# Engineering an antibody Fv against Cadherin-15

The target is a cadherin domain of human Cadherin-15: VLAPPPPGSLCSEPHQGPGLLLGATDEDLPPHGAPFHFQLSPRLPELGRNWSLSQVNVSHARLRPRHQVPEGLHRLSLLLRDSGQPPQQREQPLNVTVCRCGKDGVCLP

The starting Fv, numbered sequentially along each chain, is: VH: QVQLVQSGAEVKKPGASVKVSCKASGYLALFSRSHWVRQAPGQGLEWMGYIDLLDGDTKYNEKFKGKATMTSDTSASTAYMELSSLRSDDTAVYYCARQENNFDPLDYWGQGTTVTVSS VL: DIVMTQSPSTLSASVGDRVTITCKASQSIKIDLAWYQQKPGKAPKLLISDADYLESGVPSRFSGSGSGTEFTLTISSLQPDDFATYFCQQYYSPPFTFGQGTKLEIK

The two are predicted to dock like this:
Amino acid sequence: VLAPPPPGSLCSEPHQGPGLLLGATDEDLPPHGAPFHFQLSPRLPELGRNWSLSQVNVSHARLRPRHQVPEGLHRLSLLLRDSGQPPQQREQPLNVTVCRCGKDGVCLP
Amino acid sequence: QVQLVQSGAEVKKPGASVKVSCKASGYLALFSRSHWVRQAPGQGLEWMGYIDLLDGDTKYNEKFKGKATMTSDTSASTAYMELSSLRSDDTAVYYCARQENNFDPLDYWGQGTTVTVSS
Amino acid sequence: DIVMTQSPSTLSASVGDRVTITCKASQSIKIDLAWYQQKPGKAPKLLISDADYLESGVPSRFSGSGSGTEFTLTISSLQPDDFATYFCQQYYSPPFTFGQGTKLEIK
């Protein structure tokens, strides 16, 4: 099972804060399965209209909203693929809490 | 770091075919779409279509259906575009470019391949 | 097909000037608009995505705005390196069309 860092908060405004960093720490995959590829689930192709997911290194990707999104819980789905032999892949739900942020990019109470 | 390296310039006679390659490197090239964009001499950019490097799914601009055929070799992280029945107005620079996800722009571009069609 | 129309086609300006390039879409593309810079003999370079998102490594003097059908690229204080041709592209629906380009020349 994919075990990214606990789902964090994202700012509702697309340019606030650094976005949400996601890591691949799947306990069922060997440590030698990097690089890991993160993708918004192809089964939900319209996710890409609202969300940007960009790979930042061999094991991490960064999620951000493309535009202002409502505060609250958003249920996304990812496809995670490793580079093993054979490659393994998994659909992984991802729950993201969207908040209003201050100037420092940190969620307001 | 994604790098796109295209095959070298080609000079062809009318009626011939040419196959241009685009090899992606870096850690994620295998999981992205490769787009093809044409630029005729002194002209703007013209979108030709894309191929998904993972599953081979394609989308063509209708203008280039029958002219261009896009294929891929996933194990080599390489996209190909073949242009058939070349004419002089196919003379152009042909670029490949990467789209990371649906509804993303083209964030990395190859250096371009000049195809010259002359008799 | 969504037609992307840039204006002006050619723009003459001096170092230090503020310039604005406009791109109009024939129908709404929401924010699915990118700006590219191309220098002679080189591949295009992505500057702005999603209408207003500045790509990493792009100088902060570049900015984008707009949504729906009208979009602008602004360079707040021109530098010598900025003289190039600029293209917009929509990626809202295929075919993913480009504007015809704006050539920014030194005055």

All structures here are modeled, so every effect on binding is a prediction rather than a measurement.

## Candidate 1

VH Asn101Arg, Phe103Ser and Asp104Tyr are combined with VL Tyr53Asp. Predicted binding is much weaker than for the starting design. Originally, VH Asn101 hydrogen-bonds to the backbone of target Leu53, VH Asp104 pairs with target Arg66, and the two aromatic rings lie against target Gly48, Arg49, His15 and Arg64. The candidate cannot be placed reliably on the target, so its contacts are unknown, and it is set aside.

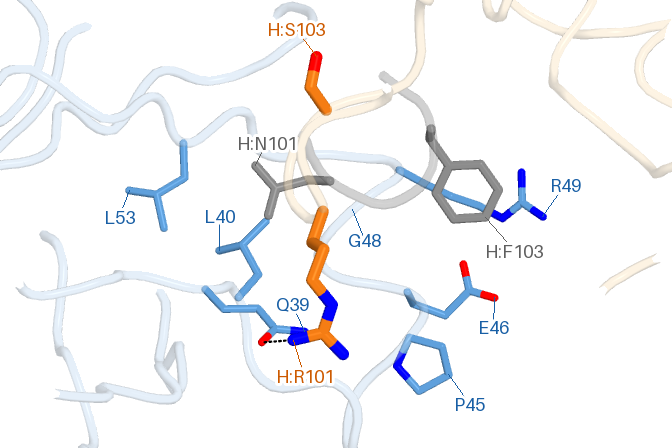
VH Asn101Arg and Phe103Ser near target Gly48, Arg49 and Leu53, with old side chains gray, new ones orange and target residues blue. Only one of the repeated predictions is pictured each time, with dashes for its possible hydrogen bonds; only those that persist from model to model count as bonds in the text.

## Candidate 2

VH Asn101Gln is made alone, and the predicted effect is positive. Asparagine bonds to the backbone of target Leu53, whereas glutamine bonds to the backbone of target Phe38 and Leu40 and rests against Gln39 and Leu53. The extra methylene probably lets the amide reach a second strand. This becomes the best design so far.

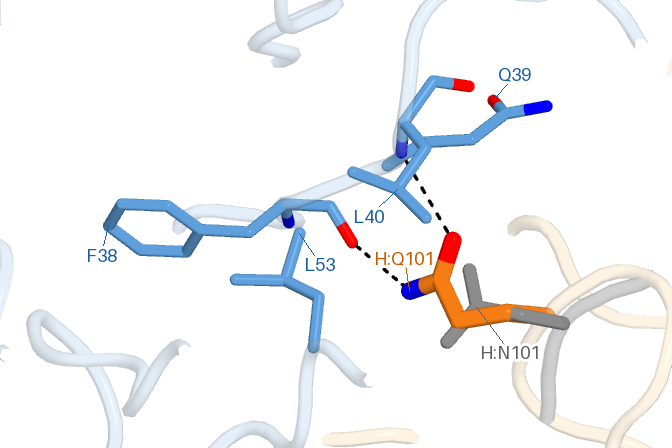
VH Asn101Gln with target Phe38, Gln39, Leu40 and Leu53.

## Candidate 3

VH Leu28Ile, Phe31Ser, Glu100Asp and Gln101Asn together give a far poorer predicted binder. Ile28 loses contact with target Gln55, and Ser31 only grazes target His37. Asp100 bonds to target His37 instead of the Gln55 backbone, while Asn101 gives up glutamine's backbone bonds. Shorter side chains seem unable to reach the same partners, and none of the changes is kept.

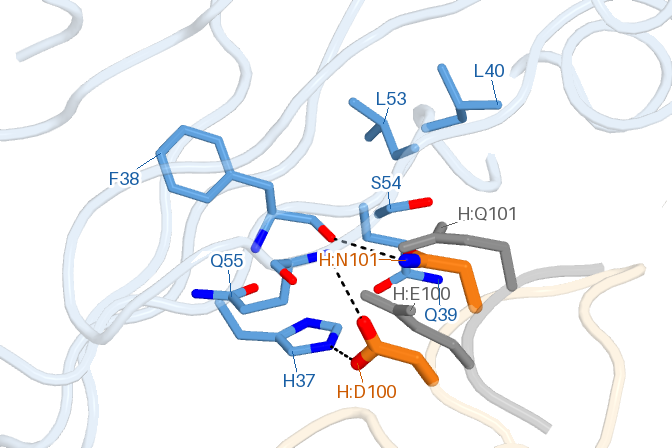
VH Gln101Asn and Glu100Asp with target His37, Phe38, Leu40 and Gln55.

## Candidate 4

This candidate carries VH Tyr27Val, Leu54Ile and Gln101Lys with VL Tyr53Phe. It is strongly disfavored by the calculation and is dropped. No dependable complex emerges. Valine may be too small to replace VH Tyr27 along target Val56 to Val58, and lysine cannot both donate and accept hydrogen bonds as glutamine does, but the four effects cannot be separated.

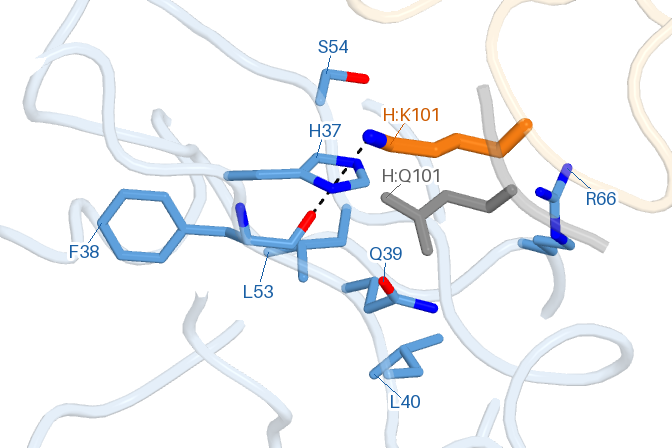
VH Gln101Lys with target Phe38, Gln39, Leu40 and Leu53.

## Candidate 5

VH Leu30Ile and Phe103Tyr accompany VL Lys30Arg and Asp52Ser. Predicted binding is stronger. Where lysine had no stable contact, VL Arg30 hydrogen-bonds to target His67 and the Arg49 backbone, despite approaching that arginine's positive charge. VH Tyr103 preserves the contacts with target Gly48, Arg49 and Arg66, VL Ser52 keeps the bond to target His15, and VH Ile30 makes no lasting contact. The new bonds are a plausible but untested source of the gain. All four changes are carried forward.

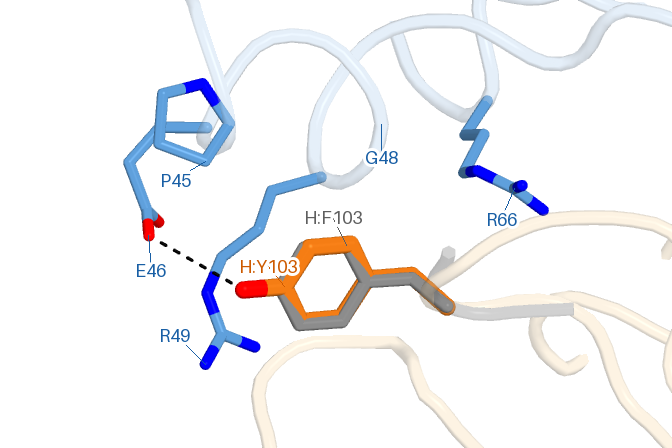
VH Phe103Tyr with target Gly48, Arg49 and Arg66.

## Candidate 6

The changes are VH Leu28Tyr and Glu100Leu with VL Ser52Phe and Tyr53Glu. Their predicted effect is strongly negative, and they are discarded. The modeled placement is too uncertain to supply new contacts. Chemically, leucine and phenylalanine cannot reproduce side-chain hydrogen bonds to the target Gln55 backbone and His15, and tyrosine may crowd the site of VH Leu28 beside target Pro35 to His37.

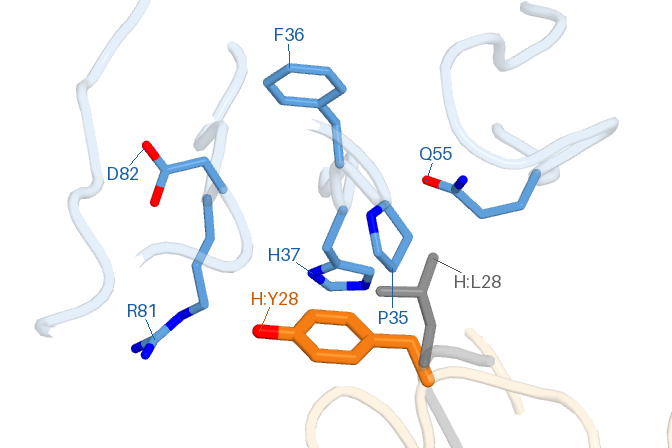
VH Leu28Tyr, laid onto the earlier design's pose, with target Pro35, Phe36, His37 and Gln55.

## Candidate 7

With VH Leu28Glu and Asp104Gly plus VL Ser49Arg and Ser52Gly, the Fv is a poorer predicted binder. VH Glu28 still touches target Gln55 but leaves Pro35, Phe36 and His37. The glycines remove a salt bridge to target Arg66 and a hydrogen bond to target His15, and VL Arg49 finds no stable partner. Added packing elsewhere apparently fails to compensate, so candidate 5 remains the best design so far.

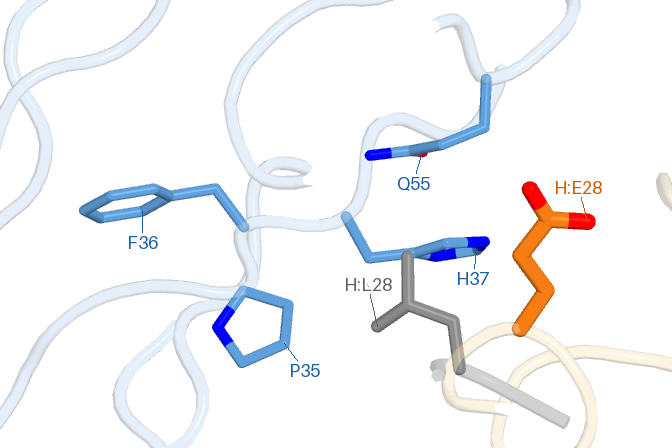
VH Leu28Glu with target Pro35, Phe36, His37 and Gln55.

## Candidate 8

The single change VL Asp50Glu makes predicted binding much weaker. In CDR-L2, aspartate forms salt bridges with both target Arg64 and Arg66, but glutamate retains only Arg66. Some VH contacts also disappear, at target His37, Leu53 and Ser54. Because the charge is unchanged, the likely cause is geometry: the longer side chain misplaces the carboxylate. Aspartate stays.

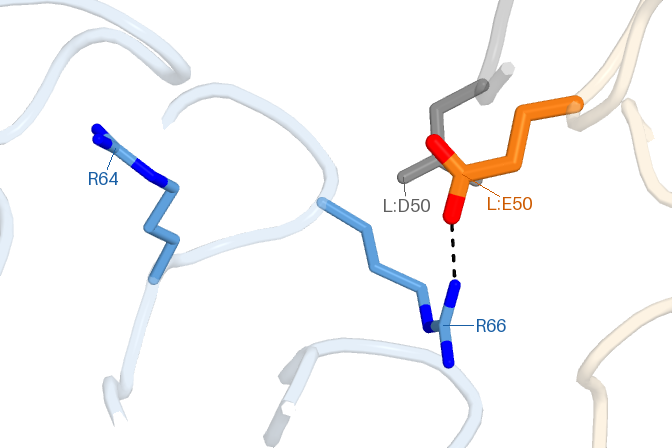
VL Asp50Glu with target Arg64 and Arg66.

## Candidate 9

VL Asp32Lys, in CDR-L1, is strongly disfavored by the calculation. Aspartate forms a salt bridge with target Arg49, whereas the lysine variant yields no trustworthy binding arrangement. Reversing the charge probably turns attraction into repulsion at this arginine-rich surface, and the change is not kept.

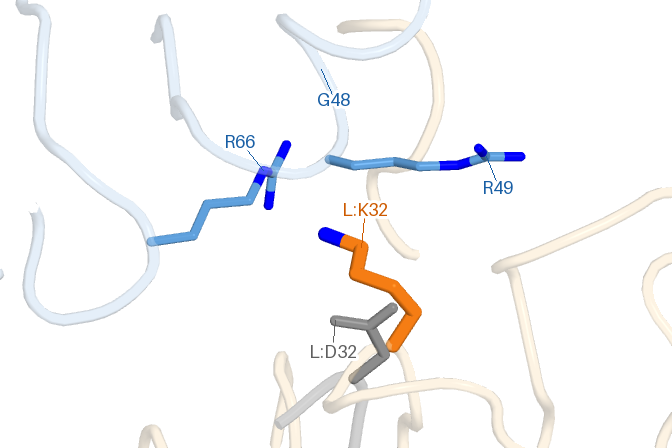
VL Asp32Lys with target Gly48, Arg49 and Arg66.

## Candidate 10

VH Phe31Glu and Asp104Glu are joined by VL Ile31Trp and Tyr53Leu. The predicted effect is negative. VH Glu31 trades packing against target His37 and Arg81 for a salt bridge to Arg81, while VH Glu104 loses the bridge to target Arg66. VL Trp31 and Leu53 keep their respective contacts with target His67 and His15 but leave Arg66 and Arg64. VL Asp50 also releases target Arg64. These losses seem to outweigh the gains, which include a bridge from VL Asp32 to target Arg66, and candidate 5 stands.

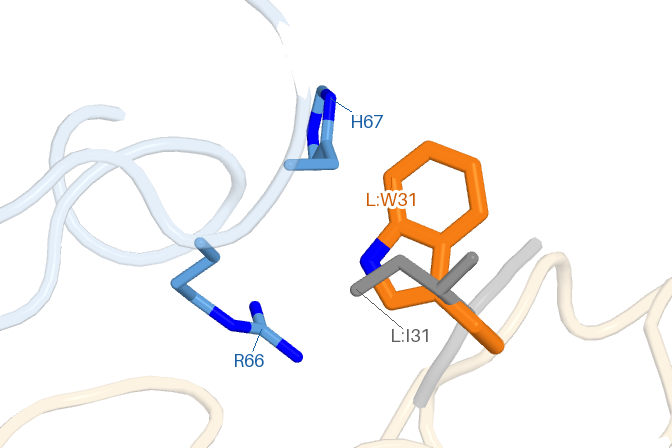
VL Ile31Trp with target Arg66 and His67.

## Candidate 11

VH Leu28Thr and Asp104Asn with VL Ser49Arg and Tyr53Phe produce a better predicted binder. VL Phe53 keeps target His15 and Arg64 and adds Pro14. VH Thr28 packs only against target His37, and the framework residue VL Arg49 merely brushes the target. VH Asn104 gives up the salt bridge to target Arg66 as VL Asp32 gains one, so an acid at VH 104 is dispensable here. No single change can take the credit, and all four enter the best design so far.

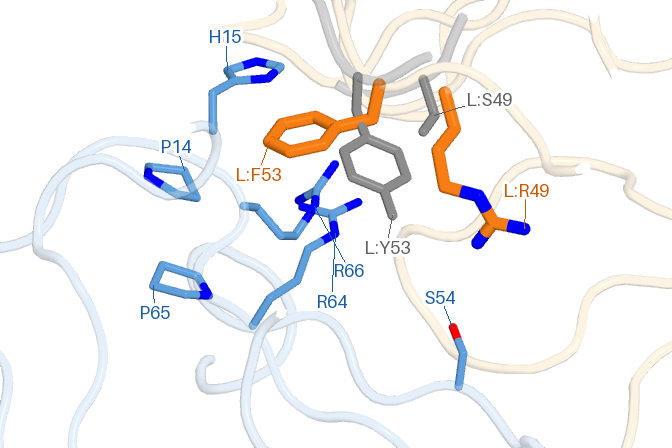
VL Tyr53Phe and Ser49Arg with target Pro14, His15, Ser54 and Arg64.

## Candidate 12

VH Leu54Asp leaves predicted binding about the same. Leucine hardly reaches target Arg81, whereas aspartate forms a salt bridge with it. Across the interface, however, VL Asp32 and Tyr92 lose their hold on target Arg49. The gain and losses may cancel, and leucine is retained.

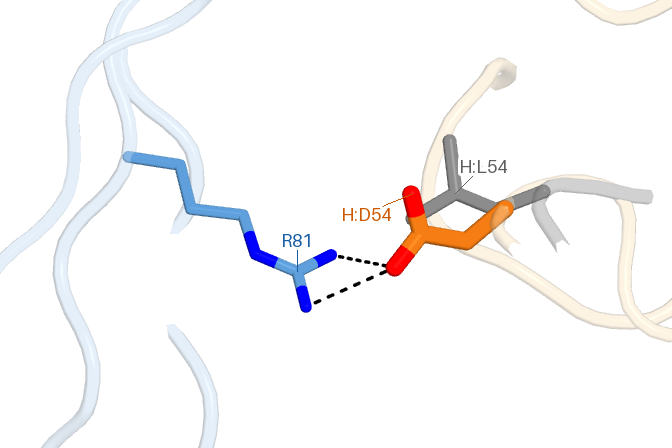
VH Leu54Asp with target Arg81.

## Candidate 13

VH Tyr27Ser and Phe31Asp are paired with VL Phe53Asp and Tyr92Gln. Predicted binding is much weaker. The Fv shifts on the target: VH Ser27 leaves the patch around target Asn57, VL Gln92 leaves target Arg49, and VH Glu100 and Gln101 lose bonds to the target backbone. VH Asp31 now bonds to target Gln39 and VL Asp53 pairs with target Arg64, but these links appear to be a poor exchange for aromatic packing. The candidate is dropped.

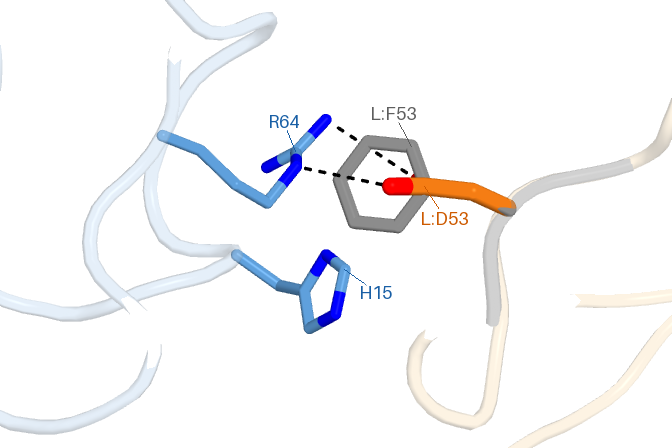
VL Phe53Asp with target His15 and Arg64, with the old binder laid onto the new pose.

## Candidate 14

The combination of VH Tyr27Trp and Leu54Ile with VL Ile31Leu and Ser52Phe is strongly disfavored by the calculation. The first three new side chains all pack against the target, while VL Phe52 exchanges the hydrogen bond to target His15 for contact with Pro14. VH Thr28 loses target His37, and VL Arg30 loses its bond to the target Arg49 backbone. These modest differences do not fully explain so large a drop. Candidate 11 remains the best design so far.

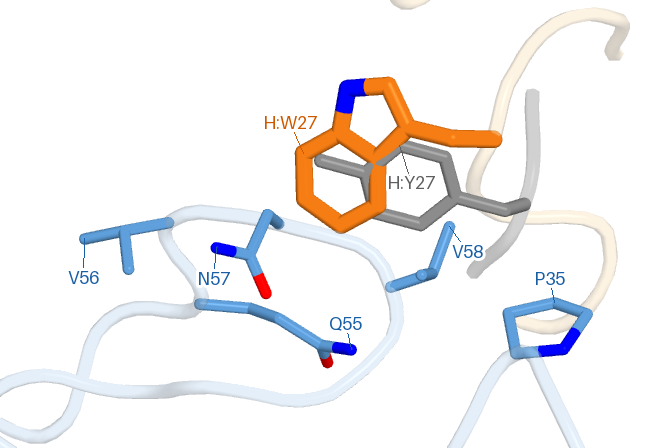
VH Tyr27Trp with target Gln55, Val56, Asn57 and Val58.

## Candidate 15

VH Asp57Lys and Leu106Pro come with the reversions VL Arg49Ser and Phe53Tyr. The predicted effect is negative, and none is adopted. VL Tyr53 lacks the contact with target Pro14. Neither changed VH position engages the target steadily before or after, yet VH Gln101 loses its bonds to the backbone of target Leu40 and Leu53. Proline might reshape CDR-H3, although it is not tested alone.

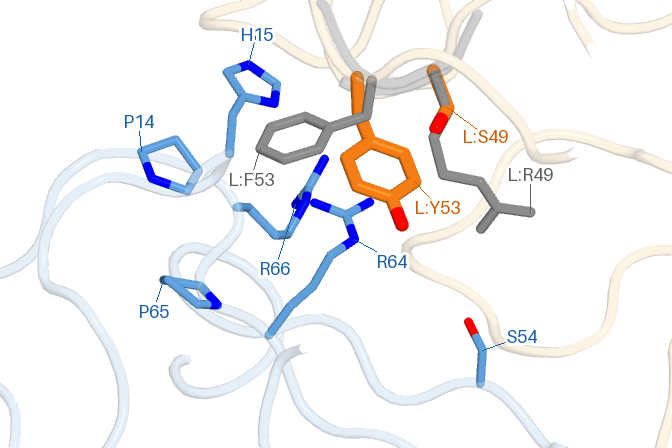
VL Phe53Tyr and Arg49Ser with target Pro14, His15, Ser54 and Arg64.

## Candidate 16

VL Phe53Ala alone gives a poorer predicted binder. The ring lies against target Pro14, His15 and Arg64, whereas alanine only skims His15. The salt bridge from VL Asp50 to target Arg64 and the bond from VL Ser52 to target His15 also vanish, suggesting that the ring supports its neighbors' contacts. Phenylalanine stays.

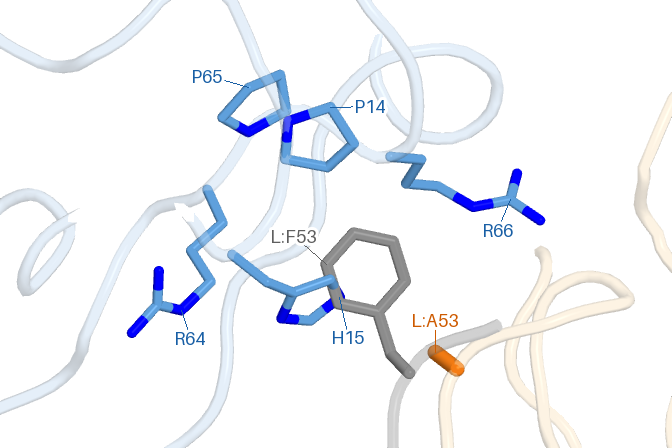
VL Phe53Ala with target Pro14, His15 and Arg64.

## What Cadherin-15 wants from a binder

Candidate 11 is the best design overall, with a confidently modeled interface and much stronger predicted binding than the start. Its sequence is: VH: QVQLVQSGAEVKKPGASVKVSCKASGYTAIFSRSHWVRQAPGQGLEWMGYIDLLDGDTKYNEKFKGKATMTSDTSASTAYMELSSLRSDDTAVYYCARQEQNYNPLDYWGQGTTVTVSS VL: DIVMTQSPSTLSASVGDRVTITCKASQSIRIDLAWYQQKPGKAPKLLIRDASFLESGVPSRFSGSGSGTEFTLTISSLQPDDFATYFCQQYYSPPFTFGQGTKLEIK

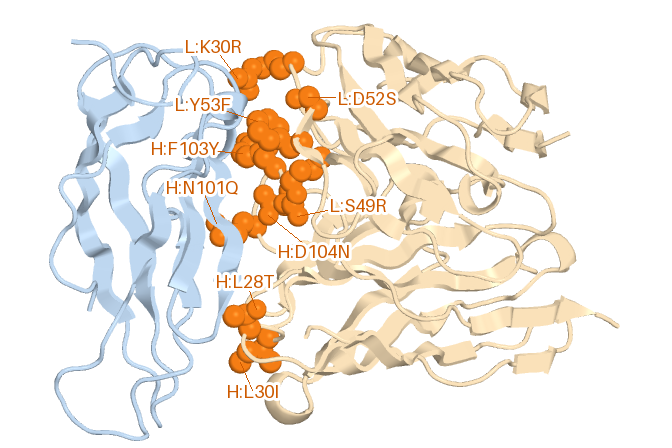
The final complex, with the target pale blue, the binder pale orange and side chains that differ from the start as orange spheres.

Around target Arg49, Arg64 and Arg66, the predictions favor aspartates at VL 32 and 50, surrounded by packing from VL Ile31, VL Tyr92 and VH Tyr103. VL Arg30 is accommodated nearby, where it makes hydrogen bonds. Beside target Pro14 and His15, the preference is for an aromatic ring at VL 53 and a small hydrogen-bonding residue at VL 52.

Along the target's strands, the predictions favor polar side chains long enough to reach the backbone, namely VH Glu100 and Gln101. They also favor keeping VH Tyr27 against target Pro35, Gln55, Asn57 and Val58, and VH Phe31 against target His37 and Arg81.

The clearest predicted penalties, each from a single change, come from lengthening VL Asp50, reversing the charge of VL Asp32 and removing the ring at VL 53. Combined changes also argue, less directly, against bulk at VL 52 and against trading aromatic packing for new salt bridges.